# A nanobody interface with the chaperone FliS

The target is the flagellar secretion chaperone FliS from Bacillales: MAINNPYRTYQKQAVTTAKPEELTFMLYQGMVKFIRLSKMSLQNKNIEEAHSYNLRVQDILSELMVTLKQGNTIADHLLPIYDYMKYRLIEANLHKKLDLLEEVEGYAVELSETWSAAMKVNKTNN

The starting nanobody is: EVQLVESGGGLVQAGGSLRLSCVASGITDGLYLMAWYRQPPGNERDWVATIGNRLTSYADSVKGRFTVSRDNAKNTLYLQMNSLEPEDTATYYCWDLPRRIWGQGTLVTVSS

This is the structural model for those sequences.
């Protein structure tokens, strides 16, 4: 039995009508959003909320790893990066480390900017 | 048009070092994620390292021996290869992830 996150299930259903690179970009944008919310919650000393947003990012990373295994060779080298990000997020939850969230935020922004550039190239080339 | 040109390959003894370069020409909007791959003789291309503005990542087989870096002002990637082993023998390619462009490759031969 899968543990349901109704919010996640709804977002996944809406995203599955998008093209593959758009799906990946939306997931990266979601990661940036939830990392920033996790940071804000931690700064406000709302530990439960901070951990909850962090777990949402971990779920997105798990989804990205599944999607990679389904055949985008341009992204196969990203698997170690996703795995490392998840590891650092687990550490951030365990130790309440804002700087670890900032580190992972930087990686998520990098991925988002790269895929935005990739989508621009694809649109220009047809 | 964007082109990638690798250089710095050659013949080196085991335990030696080489520094590869990849110059990206025709870039108008900067570098994003870039990667090094290698293709050993008679084998498929294997991922070596990835570098962006905020991250680096390495294949397990090269961690601690190889260092990837870049000079954004020159649109150039570097791969510093230390403690080379015969199994590092391959043609090394750089890859521009968002533009999906390969370079022509530079041959590295590591003799025992």
């Amino acid at each position: 039995m899968a543990i349901n996150n109704p919010y996640r299930t709804y977002q996944k259903q809406a995203v599955t009508t998008a093209k593959p690179e758009e799906l990946t970009f939306m997931l990266y944008q979601g990661m940036v959003k939830f990392i920033r919310l996790s940071k804000m919650s931690l700064q406000n000393k709302n530990i439960e909320e901070a951990h909850s947003y962090n777990l949402r990012v971990q779920d997105i990373l798990s989804e990205l790893m599944v999607t990679l295994k389904q055949g985008n060779t341009i992204a196969d080298h990203l698997l170690p990066i996703y795995d490392y990000m998840k590891y650092r997020l687990i550490e951030a939850n365990l130790h309440k480390k804002l700087d670890l969230l900032e580190e992972v935020e930087g990686y998520a922004v990098e991925l988002s900017e790269t895929w935005s550039a990739a989508m621009k190239v694809n649109k220009t080339n047809n | 048009e964007v082109q990638l040109v690798e250089s710095g390959g050659g013949l080196v003894q085991a335990g030696g070092s080489l520094r590869l370069s990849c110059v990206a020409s025709g870039i108008t909007d900067g570098l994003y994620l870039m990667a090094w791959y290698r293709q050993p003789p008679g084998n498929e291309r294997d991922w070596v390292a990835t570098i962006g503005n905020r991250l680096t990542s390495y294949a397990d087989s090269v961690k601690g021996r190889f260092t990837v870096s870049r000079d954004n002002a020159k649109n150039t990637l570097y791969l510093q290869m230390n403690s080379l082993e015969p199994e590092d023998t391959a043609t090394y390619y750089c890859w521009d992830l968002p533009r999906r462009i390969w370079g022509q490759g530079t041959l590295v031969t590591v003799s025992s």

The site is largely helical. The binder's CDR2 lies against the target's Ile81, Tyr107 and Glu110, CDR1 and CDR3 meet the helix around Thr114, and framework residues reach His77 and Pro80. Numbering runs sequentially along each chain, without an antibody scheme.

All structures and binding changes here come from a computer model, and none is measured. Each round makes replacements in the reference, the best binder so far, and is judged against it.

## CDR2 and CDR3 against the helices

Round 1. What does valine in place of Arg54 do?

Prediction: Predicted affinity decreases sharply. The arginine rests on the target's Gly106 and Glu110, hydrogen-bonds to Glu110 through its backbone and forms a salt bridge with Glu113. The variant has no reliable pose, so its contacts are unknown, but short, uncharged valine plausibly suits this acidic patch poorly.

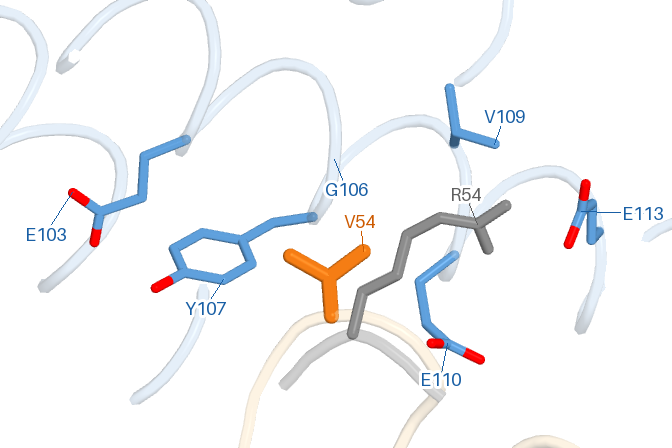
Valine in place of Arg54, laid onto the reference pose near the target's Gly106, Glu110 and Glu113, with the old side chain gray, the new one orange and target residues blue. Dashes in these pictures mark polar contacts in a single prediction; the description keeps to bonds found in a majority of the models.

Round 2. How does phenylalanine in place of Pro98 fare?

Prediction: It comes out far behind in the prediction. Proline sits against the target's Thr114, Ala117 and Ala118, small residues that allow a close approach. An aromatic ring may be too bulky there, though the model cannot place the variant with confidence.

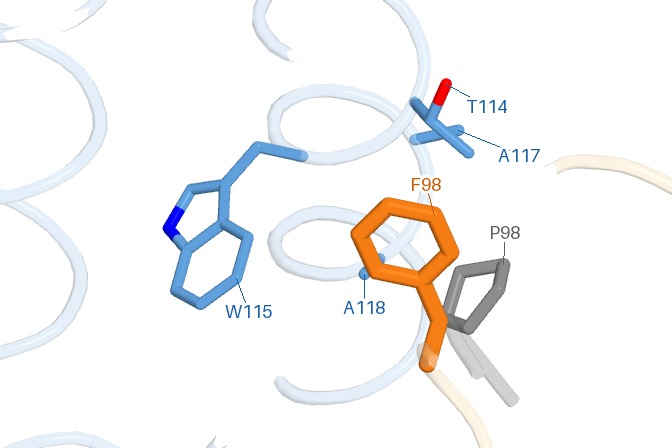
Phenylalanine in place of Pro98, with the target's Thr114, Ala117 and Ala118.

Round 3. What follows from lysine in place of Gly52 and tyrosine in place of Asn53?

Prediction: Predicted binding is greatly reduced. In the reference, Gly52 grazes the target's Glu110 and the Asn53 backbone hydrogen-bonds to it. Lysine might complement that acid, but two large side chains could crowd the loop. The pose is uncertain, and neither replacement can be blamed alone.

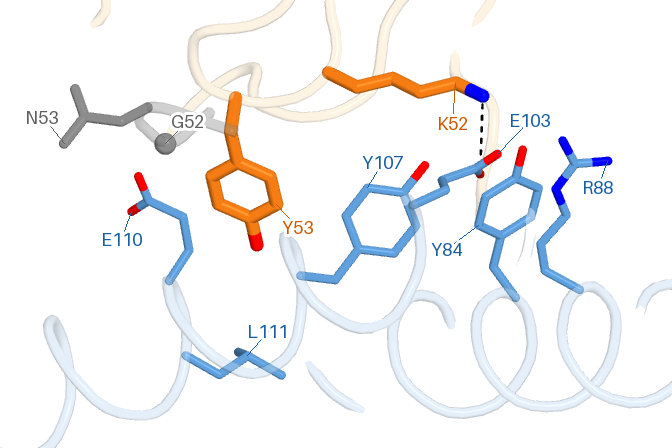
Lysine in place of Gly52 and tyrosine in place of Asn53, with the target's Tyr84, Tyr107 and Glu110.

Round 4. And asparagine in place of Thr50?

Prediction: This is predicted to be strongly deleterious, with no dependable pose. Threonine lies against the target's His77 and Ile81. Asparagine trades its methyl-bearing branch for a polar amide, probably a poorer neighbour for isoleucine.

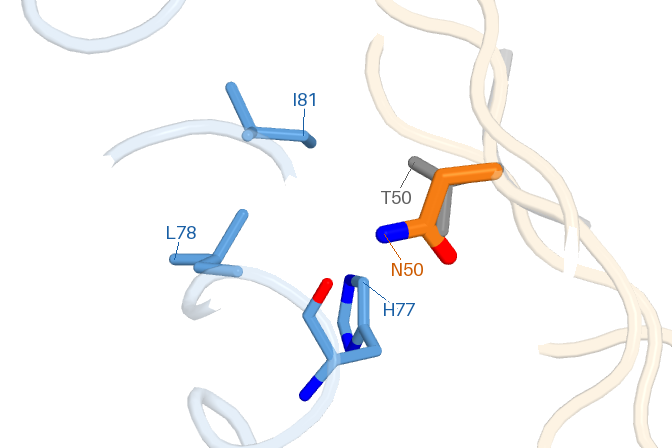
Asparagine in place of Thr50, laid onto the reference pose near the target's His77 and Ile81.

## CDR1 and the neighbouring loops

Round 5. What is the effect of leucine in place of Tyr32?

Prediction: Predicted binding is essentially unchanged, and the reference stays. Tyrosine covers the target's Glu113, Thr114 and Ala117, which leucine only brushes. The binder also loses the Arg54 salt bridge and the packing of Leu55 on Glu110 and Leu97 on His77. These losses cost little, suggesting that neither the ring nor the salt bridge is essential.

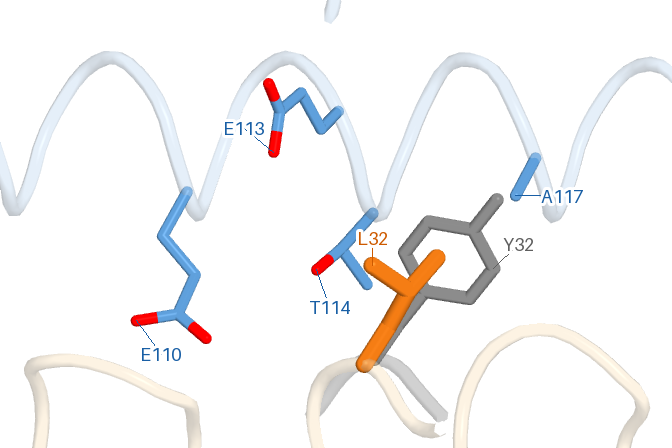
Leucine in place of Tyr32, with the target's Glu113, Thr114 and Ala117.

Round 6. What about phenylalanine in place of Tyr32 with leucine in place of Pro98?

Prediction: The pair falls far behind in the prediction and yields no trustworthy pose. Both original residues touch the target's Thr114 and Ala117. Since position 32 tolerates leucine, extra bulk at 98 is the likelier cause, but this round does not separate them.

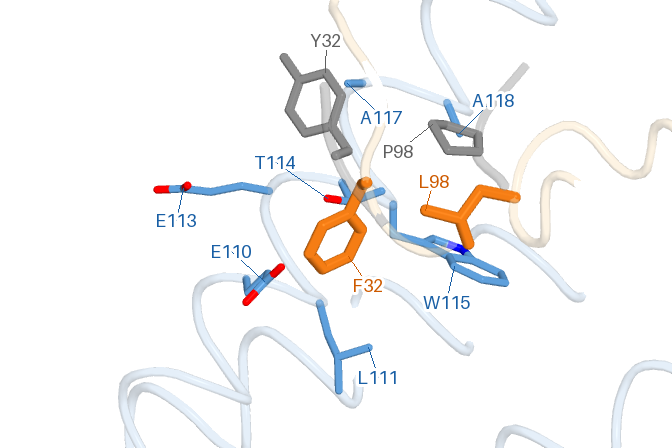
Phenylalanine in place of Tyr32 and leucine in place of Pro98, with the target's Glu113, Thr114, Ala117 and Ala118.

Round 7. How does isoleucine in place of Gly52 compare?

Prediction: Predicted affinity drops steeply. Glycine hardly reaches the target's Glu110, whereas isoleucine would put a branched hydrocarbon beside that charge. The mismatch is only an inference, as no credible pose emerges.

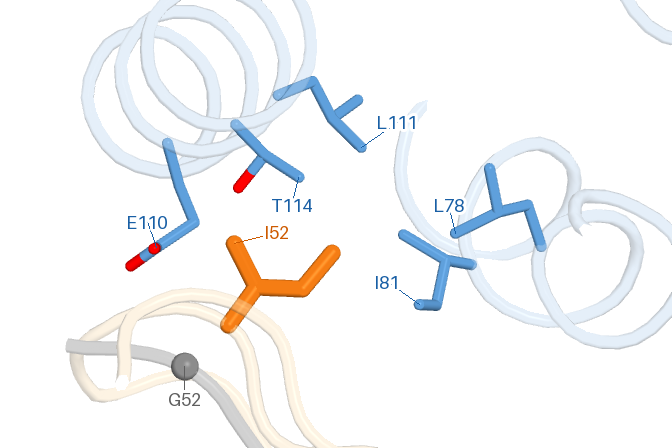
Isoleucine in place of Gly52, laid onto the reference pose near the target's Glu110, Leu111 and Thr114.

Round 8. What comes of asparagine in place of Leu33 and aspartate in place of Gly52?

Prediction: Together they are predicted to be highly deleterious, and the pose is unresolved. Leu33 packs against the target's Glu110 and Thr114, with a backbone hydrogen bond to the latter. Asparagine gives up nonpolar surface, while aspartate brings a like charge toward Glu110. Either could be responsible.

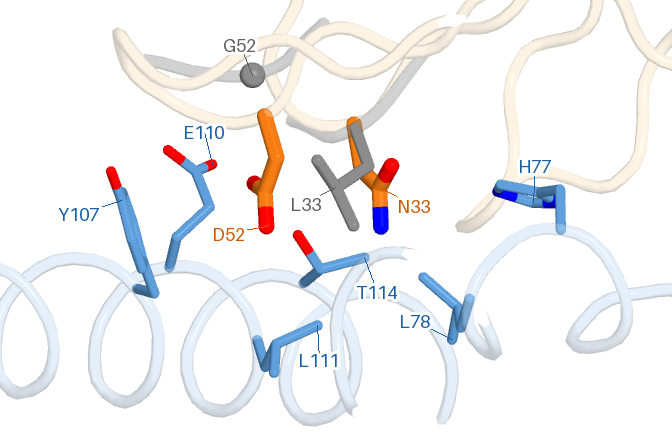
Asparagine in place of Leu33 and aspartate in place of Gly52, laid onto the reference pose near the target's Glu110 and Thr114.

## From the target's Ile81 to Ala117

Round 9. What does leucine in place of Ser57, in CDR2, do?

Prediction: Predicted binding is improved, and this design becomes the reference. Serine touches the target's Ile81, and leucine reaches both Ile81 and Tyr84. Covering more of this hydrophobic patch apparently outweighs the packing lost elsewhere, by the binder's Trp47 and Thr50 on His77 and by Leu55 on Glu110.

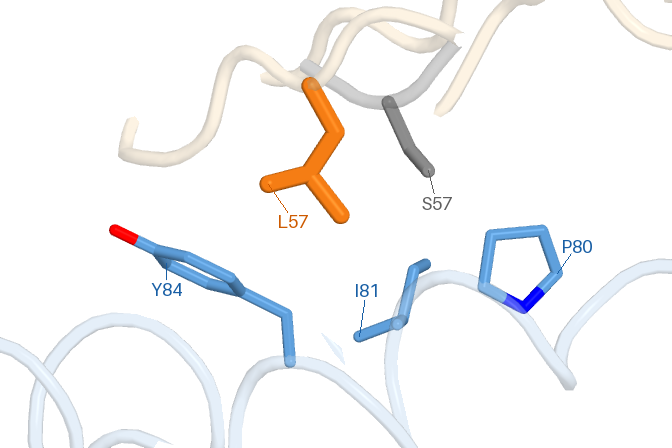
Leucine in place of Ser57, with the target's Pro80, Ile81 and Tyr84.

Round 10. What happens with serine in place of Thr50 and leucine in place of Gly52?

Prediction: Predicted affinity decreases greatly, and the model settles on no pose. Thr50 now only skims the target's Ile81, and Gly52 skims Glu110, so lost contacts explain little. Leucine may repeat isoleucine's mismatch, although serine could contribute.

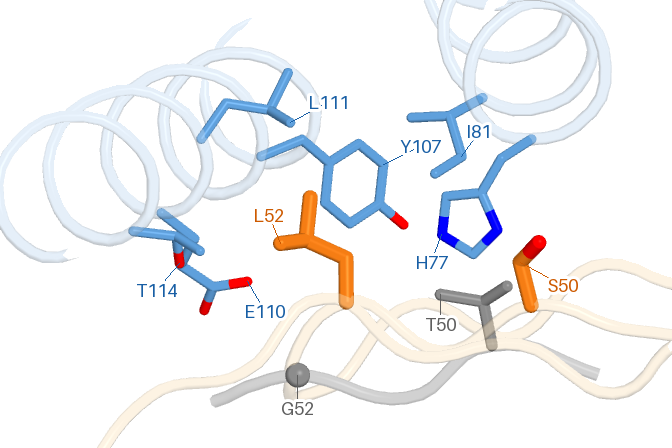
Serine in place of Thr50 and leucine in place of Gly52, with the target's His77, Ile81 and Glu110.

Round 11. What about asparagine in place of Gly52 with valine in place of Pro98?

Prediction: The pair comes out ahead in the prediction and joins Leu57 in the new reference. Asn52 packs against the target's Glu110, where a neutral amide plausibly fits better than a hydrocarbon or an acid. Compact Val98 keeps Ala117 but leaves Thr114 and Ala118.

The wider interface shifts too. The binder's Leu33 moves from Glu110 and Thr114 to His77, Tyr37 gains a hydrogen bond to the His77 backbone, and Trp47 meets Asp76, while Arg54 loses its backbone bond to Glu110. Neither replacement is tested alone, so the credit belongs to the pair.

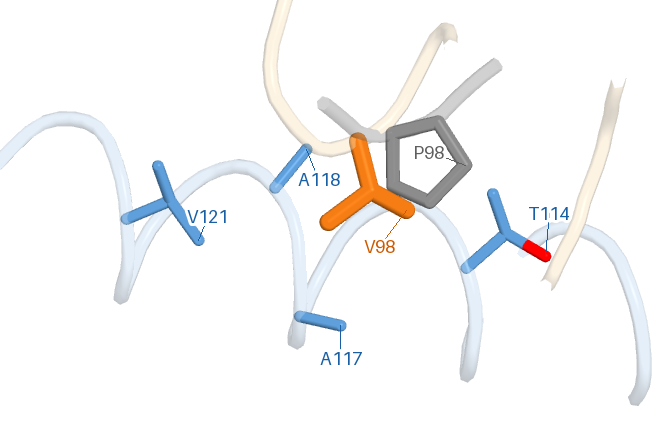
Valine in place of Pro98, with the target's Thr114, Ala117, Ala118 and Val121.

## Around the target's Ile81 and Tyr107

Round 12. How do isoleucine in place of Leu33 and leucine in place of Arg54 fare?

Prediction: Predicted binding is severely reduced, without a convincing pose. Leu33 now rests on the target's His77 and Ile81, and Arg54 on Gly106, Tyr107 and Glu110. Altered branching at 33 or lost reach and charge at 54 could each account for this.

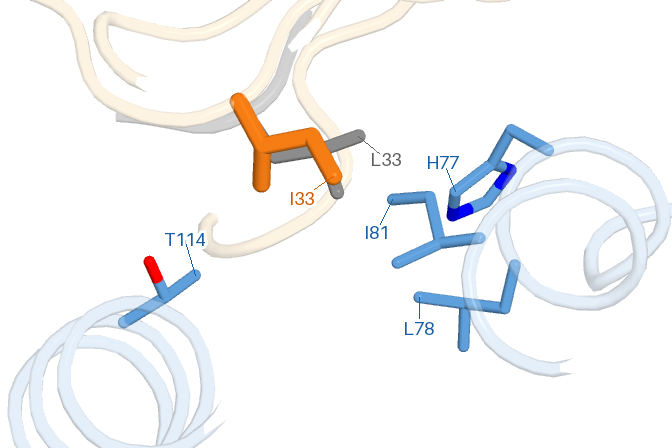
Isoleucine in place of Leu33, laid onto the reference pose near the target's His77, Leu78 and Ile81.

Round 13. What is the effect of isoleucine in place of Leu55?

Prediction: The variant lands far behind in the prediction. Leucine contacts the target's Ile81, Tyr84 and Tyr107, and isoleucine misses Tyr84. The binder's Leu33 and Ala35 also leave His77, and Trp47 leaves Asp76. The two side chains are isomers, so branching nearer the backbone seems enough to unseat the binder's fit.

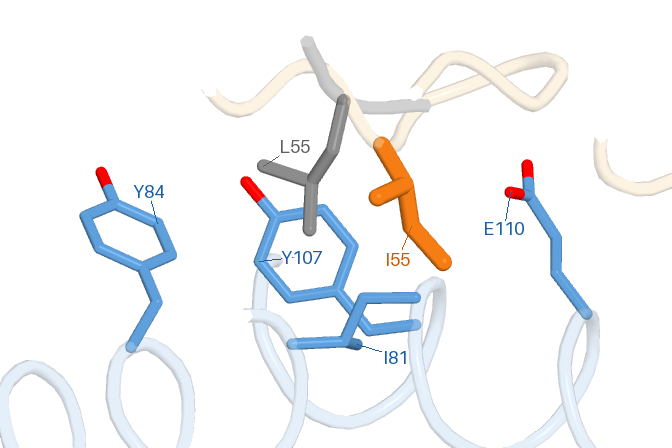
Isoleucine in place of Leu55, with the target's Ile81, Tyr84 and Tyr107.

Round 14. And valine in place of Arg54 with isoleucine in place of Leu55?

Prediction: The combination is predicted to be strongly deleterious, with its pose in doubt. The original residues span the target's surface from Ile81 and Tyr84 to Tyr107 and Glu110. Each replacement has fared badly alone, and neither appears to rescue the other.

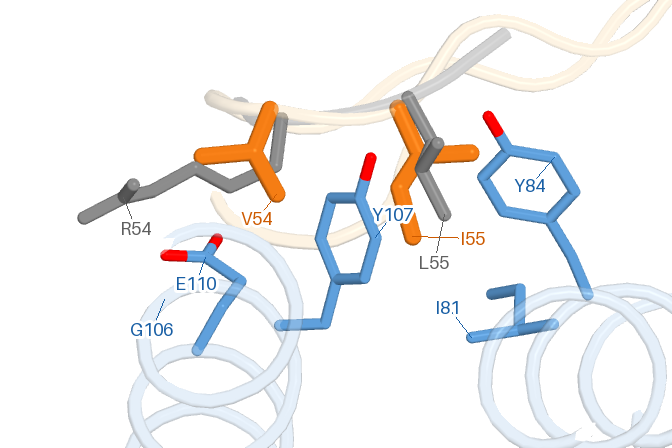
Valine in place of Arg54 and isoleucine in place of Leu55, with the target's Ile81, Tyr84, Tyr107 and Glu110.

Round 15. What follows from isoleucine in place of both Leu55 and Thr56?

Prediction: Predicted affinity decreases by a wide margin. Position 56 has no stable target contact before or after. Ile55 again misses the target's Tyr84, though it adds Glu110 and Leu111. Hydrogen bonds form from Asn52 to Thr114 and from the backbones of Arg54 and Ile55 to Glu110. Meanwhile the binder's Leu33 and Ala35 lose His77, and Tyr37 loses its packing on Asp76. The new contacts apparently cannot repay these losses.

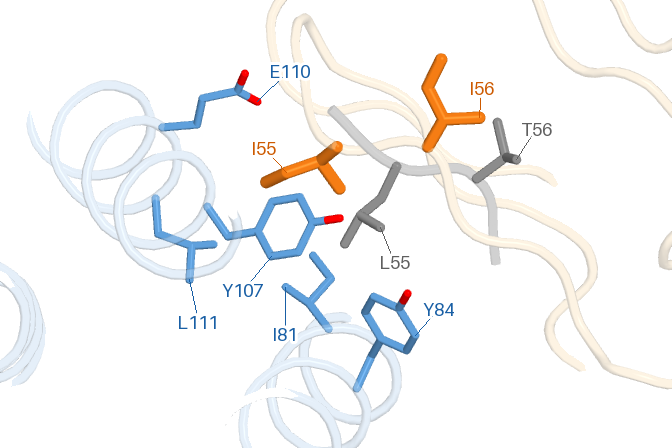
Isoleucine in place of Leu55 and Thr56, with the target's Ile81, Tyr84, Tyr107, Glu110 and Leu111.

Round 16. What does valine in place of Arg54 do in the present reference?

Prediction: Predicted binding is again greatly reduced, and no pose is reliable. Here arginine lies along the target's Gly106, Tyr107 and Glu110 without the Glu113 salt bridge. Its value therefore probably lies in its length and general charge complementarity, more than in that one ion pair.

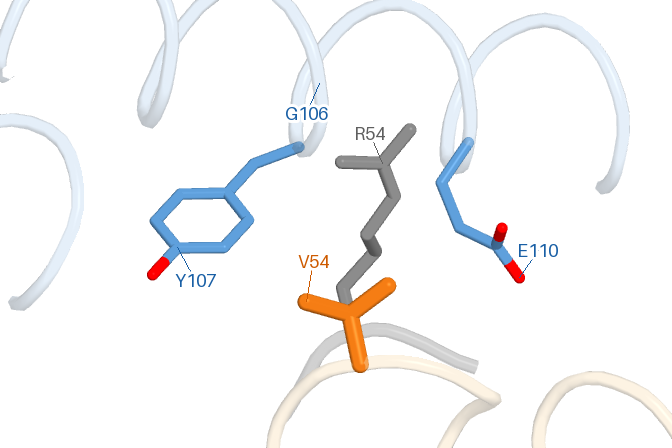
Valine in place of Arg54, laid onto the reference pose near the target's Gly106, Tyr107 and Glu110.

## The whole interface

The best design, from round 11, carries Asn52, Leu57 and Val98. It comes out far ahead of the start in the prediction, with a confidently modelled interface.

Its sequence is: EVQLVESGGGLVQAGGSLRLSCVASGITDGLYLMAWYRQPPGNERDWVATINNRLTLYADSVKGRFTVSRDNAKNTLYLQMNSLEPEDTATYYCWDLVRRIWGQGTLVTVSS

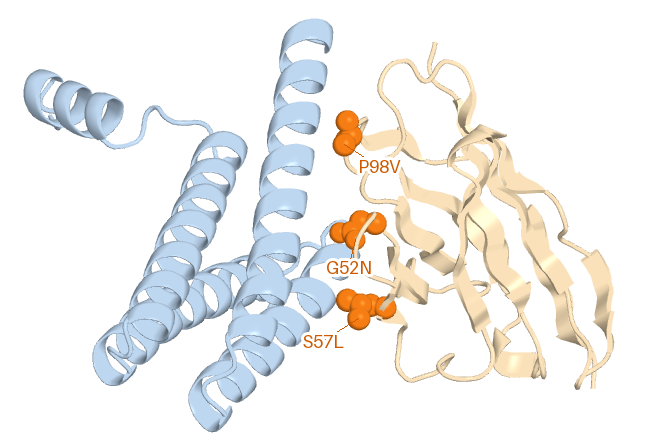
The final complex, with the target pale blue, the binder pale orange and side chains that differ from the start as orange spheres.

Against the target's Pro80, Ile81, Tyr84 and Tyr107, the predictions favor leucines at binder positions 55 and 57. In the final model Leu55 covers Ile81, Tyr84 and Tyr107, while Leu57 rests on Pro80 and Ile81. Around the target's His77, they favor keeping Leu33 and Thr50. The binder's Tyr37, Trp47, Trp95 and Leu97 also surround that histidine, but are never varied.

Near the target's Glu110, the predictions favor long, positive Arg54 and neutral, polar Asn52, the latter supported only together with Val98. Facing Ala117, they favor a compact proline or valine at 98, while position 32 accepts tyrosine or leucine.

They disfavor valine at 54, isoleucine at 52 or 55, asparagine at 50 and phenylalanine at 98. Charged residues at 52 also appear unfavorable, though they are tried only alongside other replacements.